Mutating a minibinder against a hydrogenase maturation protease

The target is a hydrogenase maturation protease from unclassified Candidatus Omnitrophota: MSEKKILFVGIGNRFKGDDGFGVVLTQRLNNYKKENLFFIQCEEVPENYLIKIVELQPDVIVFVDTIYEKDLSPGKILLLEEVNSFLSISTHAGSLKTIIEFLKLQGLNFKSYVLGVVPENVDLGEGVSPGVERAINEITHNFHHYLEKFLSDD

The starting binder is: MRRLSEEEKAERRARLLASEKFVERRLRESERKAEENPDDPENSEEFRDFLLEMLAALRVMLKRLDQ

Predicted structure:
Amino acid sequence: MSEKKILFVGIGNRFKGDDGFGVVLTQRLNNYKKENLFFIQCEEVPENYLIKIVELQPDVIVFVDTIYEKDLSPGKILLLEEVNSFLSISTHAGSLKTIIEFLKLQGLNFKSYVLGVVPENVDLGEGVSPGVERAINEITHNFHHYLEKFLSDD
Amino acid sequence: MRRLSEEEKAERRARLLASEKFVERRLRESERKAEENPDDPENSEEFRDFLLEMLAALRVMLKRLDQ
């Protein structure tokens, strides 16, 4: 059975409240070890990981980040597929767009997603809000459903 | 560690050079547009710093390929 490589990229600052969501979630998911799953906590410097990503040759890249959307409640979980069309609502939109275009120019062939949460509090301080903590727990408990979506028919 | 053929090195070099030109173009656009559209995140000094770090990483990759 050929298995797609899935790379999770945790983005954000763990010392700015809910902005740490991407790093915290990807750290917890690292305990879900499978040979085709890869995790990078890039924090605020995803450009430092470009060589590793190119060498890995992932089939799927999931950017894990906060999403600012004023019509949605804090703690709401979003899974966005067409990353370029939704980058205006990502907290790191310009950098993600540029990284994706760079990877495509290197000849990588991958599908990308943003797995996001609407933050409640991004004030200075370590730790996520109760709403974002519940979102992290929901994602980890249902992680097999996310994997099925990433691995199916794409 | 596997050694790349000269043809493989040439192809990787071409892709890295194309990416370098791409990032340099984005940097110049950000500098040019900073006064007209300063509120666009891609026209910020922070975004230009990110692009400069990407250029540094690309140049390291190019240097290693030429060894």

All structures and binding changes here are computed predictions, not measurements.

1. Problem: With F50A, is predicted binding tightened or loosened? Solution: Loosened, by the look of it. The binder's Phe50 rests against the target's Glu47, Ser95, Thr98 and Ile99. Alanine is probably too short to reach across this patch, and the mutant has no reliable placement on the target.

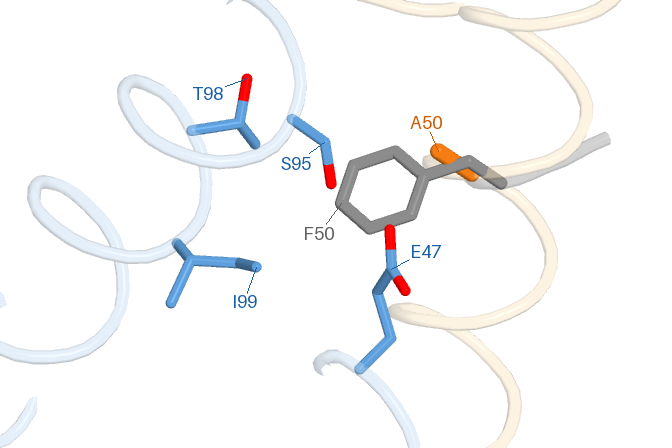
F50A beside the target's Glu47, Ser95, Thr98 and Ile99, with the old side chain gray, the new one orange and target residues blue. In every panel, a dashed line is a polar contact in that particular model; the text follows the consensus of the predictions, so the two can differ.

2. Problem: Does F50W+L58F hurt predicted binding? Solution: Yes, it does. Both mutations add bulk to the binder's second helix, where Phe50 meets the target's Thr98 patch and Leu58 touches its Phe102. No convincing complex forms. Crowding is plausible, but either ring could be responsible.

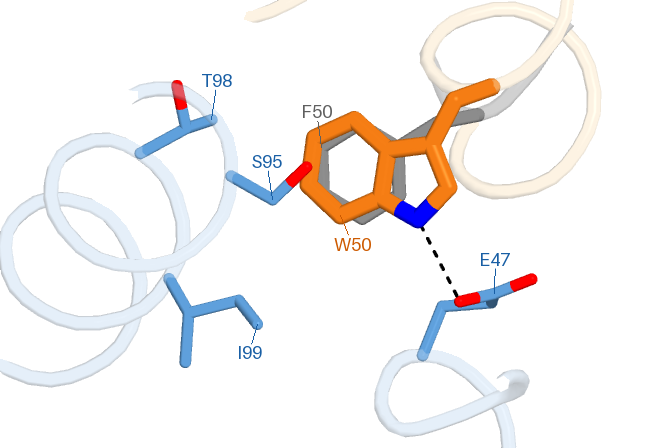
F50W with the target's Glu47, Ser95, Thr98 and Ile99.

3. Problem: Rank F22H+E53I against the current lead: which is predicted to bind more strongly? Solution: The lead, still the starting binder. Its Phe22, on the first helix, lies against the target's Glu101 and Leu105, and its Glu53 sits near the like-charged target Glu47. Isoleucine removes that repulsion, yet the mutant's placement becomes uncertain. Histidine may be too polar for Leu105, though the effects cannot be separated.

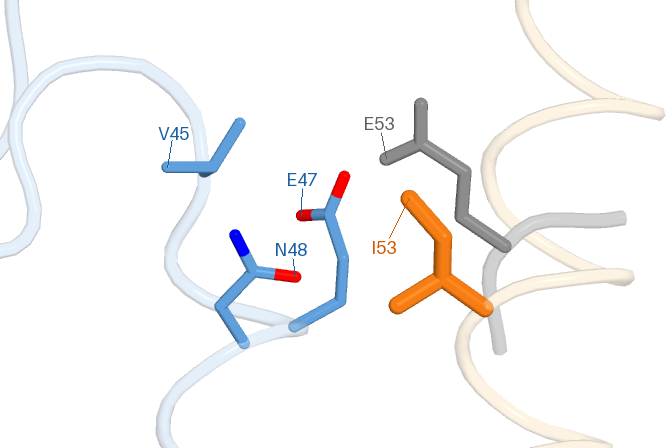
E53I with the target's Val45, Glu47 and Asn48.

4. Problem: Does R26H+L51Y tighten or loosen modelled binding? Solution: It seems to loosen it, and no dependable binding mode remains. The binder's Arg26 forms a salt bridge with the target's Glu101, although it also sits near the positive target Lys97. Shorter, mostly neutral histidine would probably lose that bridge, while tyrosine adds bulk where the binder's Leu51 only grazes the target's Thr98. Either could matter.

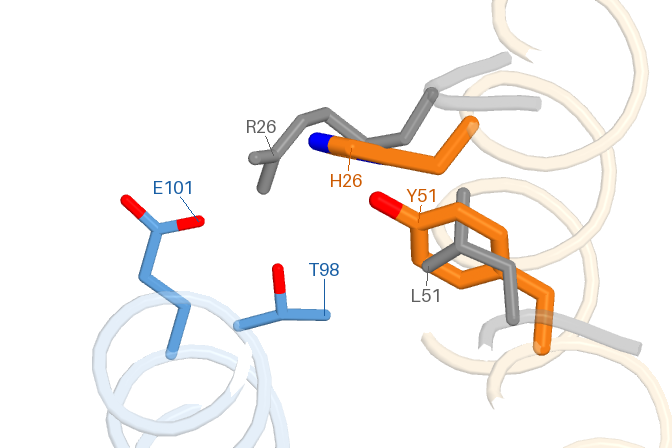
R26H+L51Y with the target's Thr98 and Glu101.

5. Problem: Is R15P+F50L expected to hurt binding? Solution: Yes. The binder's Arg15 lies against the target's Gln106 and hydrogen-bonds to it. Proline lacks arginine's hydrogen-bond donors and tends to disrupt helices, while leucine offers the Thr98 patch less surface than Phe50 does. The mutant does not dock reliably, and the blame cannot be divided.

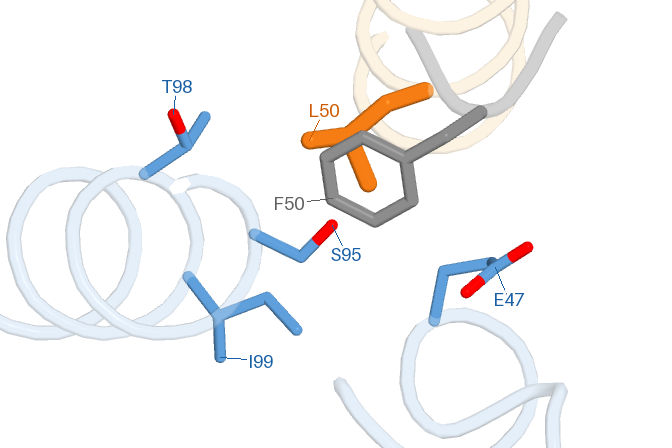
F50L with the target's Glu47, Ser95, Thr98 and Ile99.

6. Problem: Which should bind more strongly, A18K+A57Q or the current lead? Solution: The mutant appears stronger, and becomes the lead. The binder's Ala18 has no steady contact, whereas Lys18 reaches the target's Leu105. Ala57 only brushes the target's Glu47, while Gln57 also lightly touches its Asn48, Leu50 and Ile51. Longer side chains may extend the edges of the interface, but neither earns the credit alone.

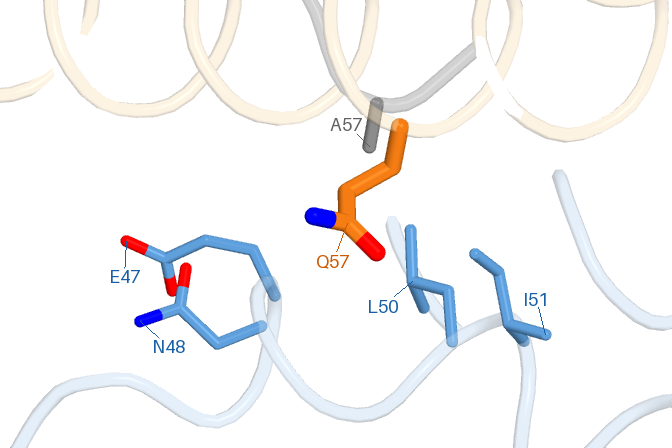
A57Q with the target's Glu47, Asn48, Leu50 and Ile51.

7. Problem: With F50Y, is predicted binding tighter or looser? Solution: Much looser, with no trustworthy placement. Tyrosine adds only a hydroxyl to the ring that sits against the target's Glu47, Ser95, Thr98 and Ile99. Held at the tip of a rigid ring, that group may lack room or a hydrogen-bond partner.

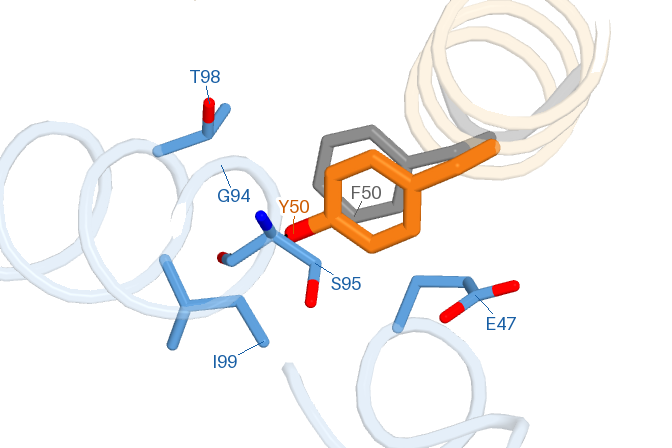
F50Y with the target's Glu47, Gly94, Ser95, Thr98 and Ile99.

8. Problem: Does S19G hurt modelled binding? Solution: No, it helps greatly and joins the lead. The binder's Ser19 touches the target's Phe102 and hydrogen-bonds to its Gln106, while glycine merely skims these residues and Leu105. However, the binder's Leu16 gains a backbone hydrogen bond to Gln106, its Phe22 reaches Phe102, and its Glu53 meets the target's Asn48. Removing the side chain probably lets the first helix settle closer.

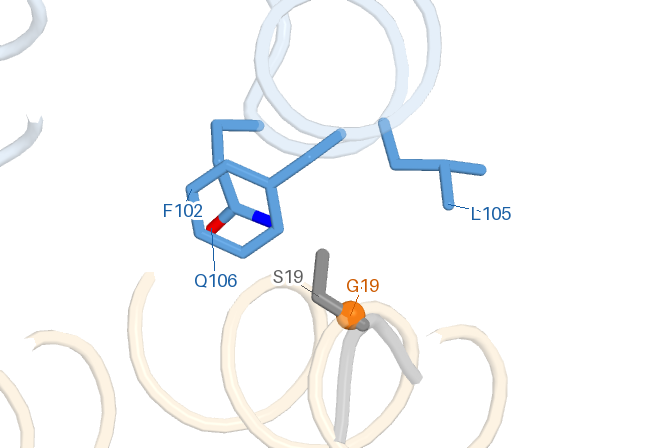
S19G with the target's Phe102, Leu105 and Gln106.

9. Problem: Rank M54V against the current lead: which has the stronger predicted binding? Solution: The lead. The binder's Met54 spans the target's Leu50, Thr98, Ile99 and Phe102, whereas valine keeps only Leu50 and Phe102. A long, flexible side chain seems to fill this largely hydrophobic surface better than a short, branched one.

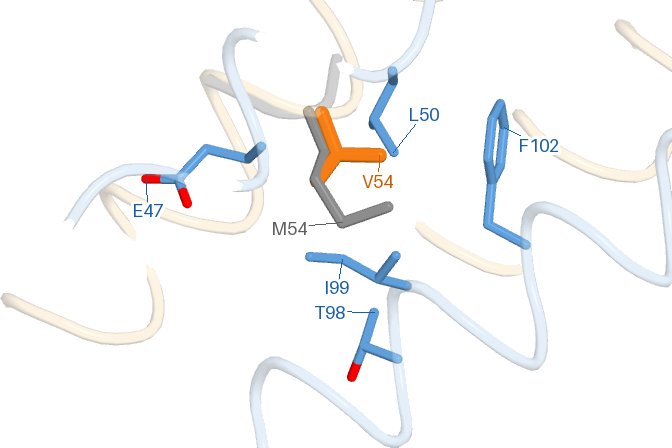
M54V with the target's Glu47, Leu50, Thr98, Ile99 and Phe102.

10. Problem: Does L58I tighten or loosen predicted binding? Solution: It appears to tighten it, and is carried forward. Leucine and isoleucine both rest on the target's Phe102, and the binder's Met61 actually loses contact with the target's Leu50. The contacts do not explain the gain.

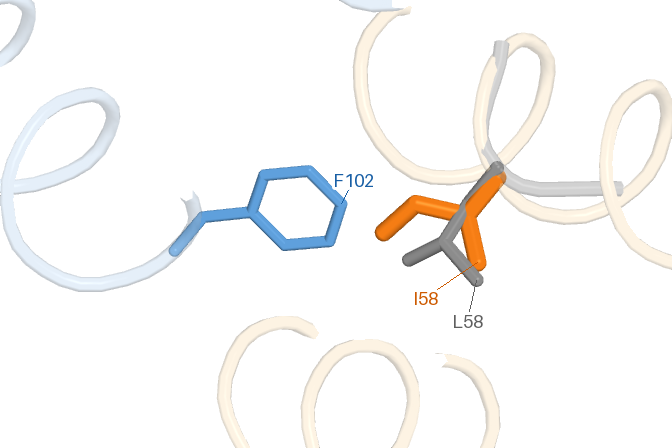
L58I with the target's Phe102.

11. Problem: Would F22L+N37D be expected to hurt binding? Solution: No, binding is essentially unchanged, so the lead stands. Leu22 keeps the target's Glu101 and Leu105 but gives up the ring's contacts with Thr98 and Phe102. The binder's loop position 37 makes no lasting contact as either residue. A smaller hydrophobe seems adequate at 22, at least in this pairing.

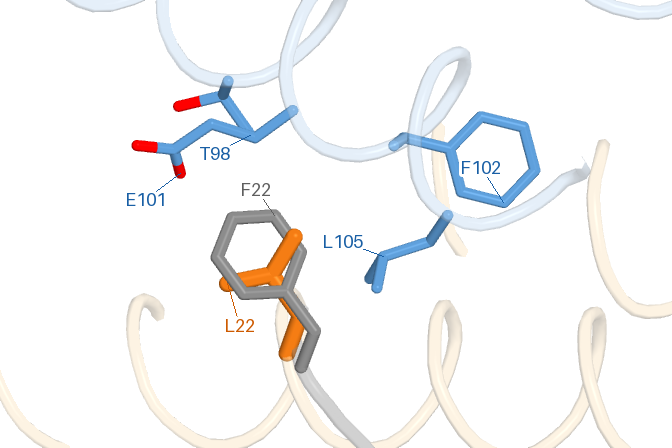
F22L with the target's Thr98, Glu101, Phe102 and Leu105.

12. Problem: Between G19I and the current lead, which is predicted to bind more strongly? Solution: The lead, by a wide margin. The binder's Gly19 lies just off the target's Phe102, Leu105 and Gln106. Isoleucine might suit such hydrophobic neighbours chemically, but it probably wedges the helices apart, and no credible complex results.

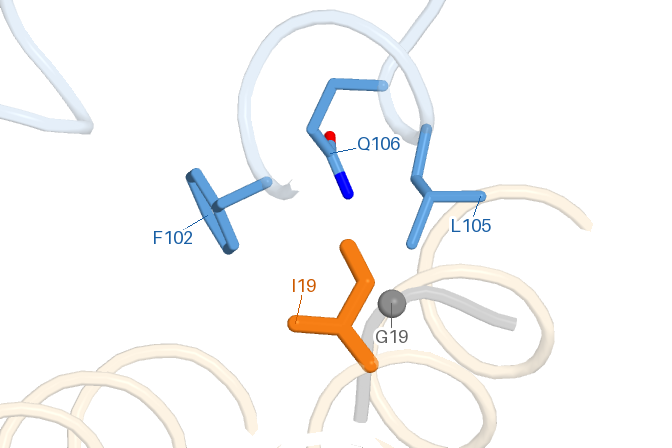
G19I with the target's Phe102, Leu105 and Gln106.

13. Problem: With G19V, is modelled binding tightened or loosened? Solution: Sharply loosened, again without a reliable placement. Valine is smaller than isoleucine but also branches right next to the backbone, which suggests that the gap by the target's Phe102 is too narrow for either.

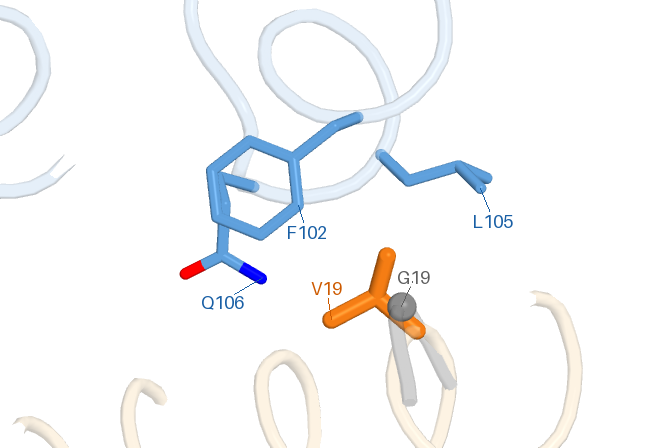
G19V with the target's Phe102, Leu105 and Gln106.

14. Problem: Does D39G hurt predicted binding? Solution: No, it makes essentially no difference, and the lead is kept. This binder loop position has no steady target contact before or after, so losing the charge probably goes unnoticed at the interface.

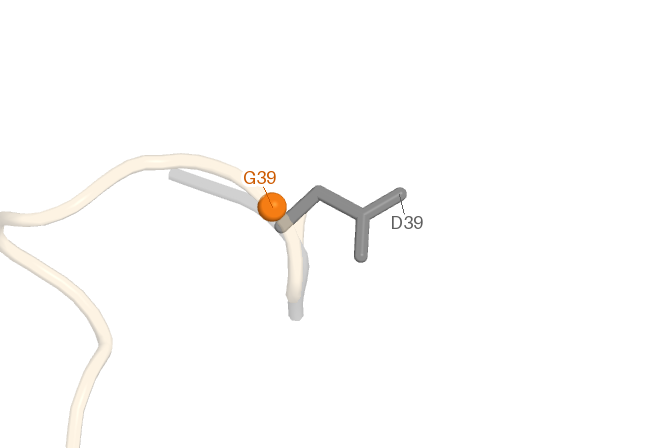
D39G, with no target residue near enough to draw.

15. Problem: Rank G19A+F50I against the current lead: which should bind more strongly? Solution: The lead, by far. Ala19 presses on the target's Phe102 and Leu105, while the binder's Ile50 keeps the target's Glu47 and Ser95 but loses Thr98 and Ile99. The binder's Leu16 trades its hydrogen bond to Gln106 for simple contact and its Phe22 leaves Thr98, though its Met61 regains the target's Leu50. A displaced first helix and a poorly filled patch could both contribute.

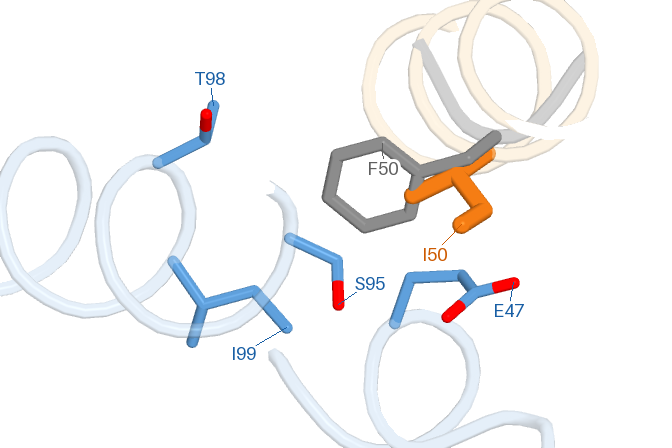
F50I with the target's Glu47, Ser95, Thr98 and Ile99.

16. Problem: Does F50K tighten or loosen predicted binding? Solution: Seemingly neither, so the lead stays. The binder's Lys50 gives up the target's Ser95, Thr98 and Ile99, but keeps Glu47 and hydrogen-bonds to the backbone of Glu44. The binder's Met54 also reaches the target's Glu47, its Met61 meets Leu50, and its Gln57 hydrogen-bonds to the backbone of Ile51. These gains may offset the lost ring, with flexible, positive lysine suiting the acidic neighbourhood.

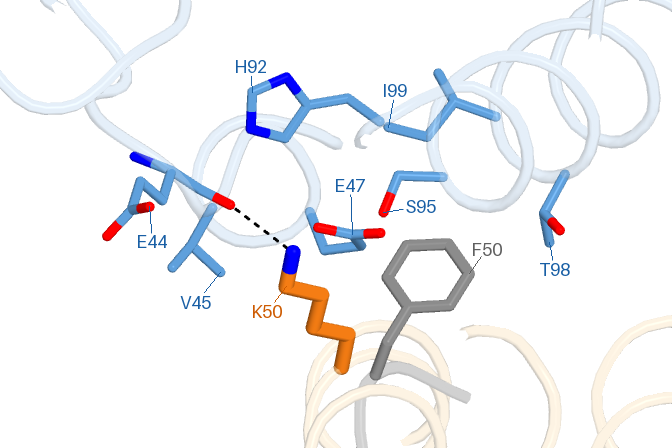
F50K with the target's Glu44, Val45, Glu47, His92, Ser95, Thr98 and Ile99.

The best design carries A18K+S19G+A57Q+L58I and is predicted to bind far better than the starting binder: MRRLSEEEKAERRARLLKGEKFVERRLRESERKAEENPDDPENSEEFRDFLLEMLAQIRVMLKRLDQ

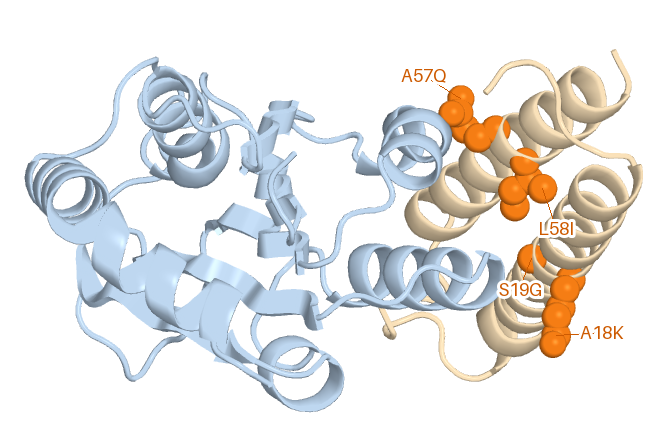
The final complex, with the target pale blue, the binder pale orange and the mutated side chains as orange spheres.

The predictions favor a binder that covers the target's Leu50, Ile51, Thr98, Ile99 and Phe102 with hydrophobic side chains. On the binder's second helix, that means long Met54 and Ile58, with Val60 and Met61 touching the target's Ile51 and polar Gln57 at the edge by its Asn48. Binder position 50 does well with phenylalanine, or with lysine making different contacts.

On the first helix, the predictions favor glycine at 19, a hydrophobe at 22 against the target's Leu105, and Arg15 and the Leu16 backbone hydrogen-bonding to the target's Gln106. Lys18 arrives together with Gln57 but has no firm contact in the final complex, and loop positions 37 and 39 appear tolerant. The clearest things to avoid are branched side chains at binder position 19, alanine or tyrosine at 50, and valine at 54.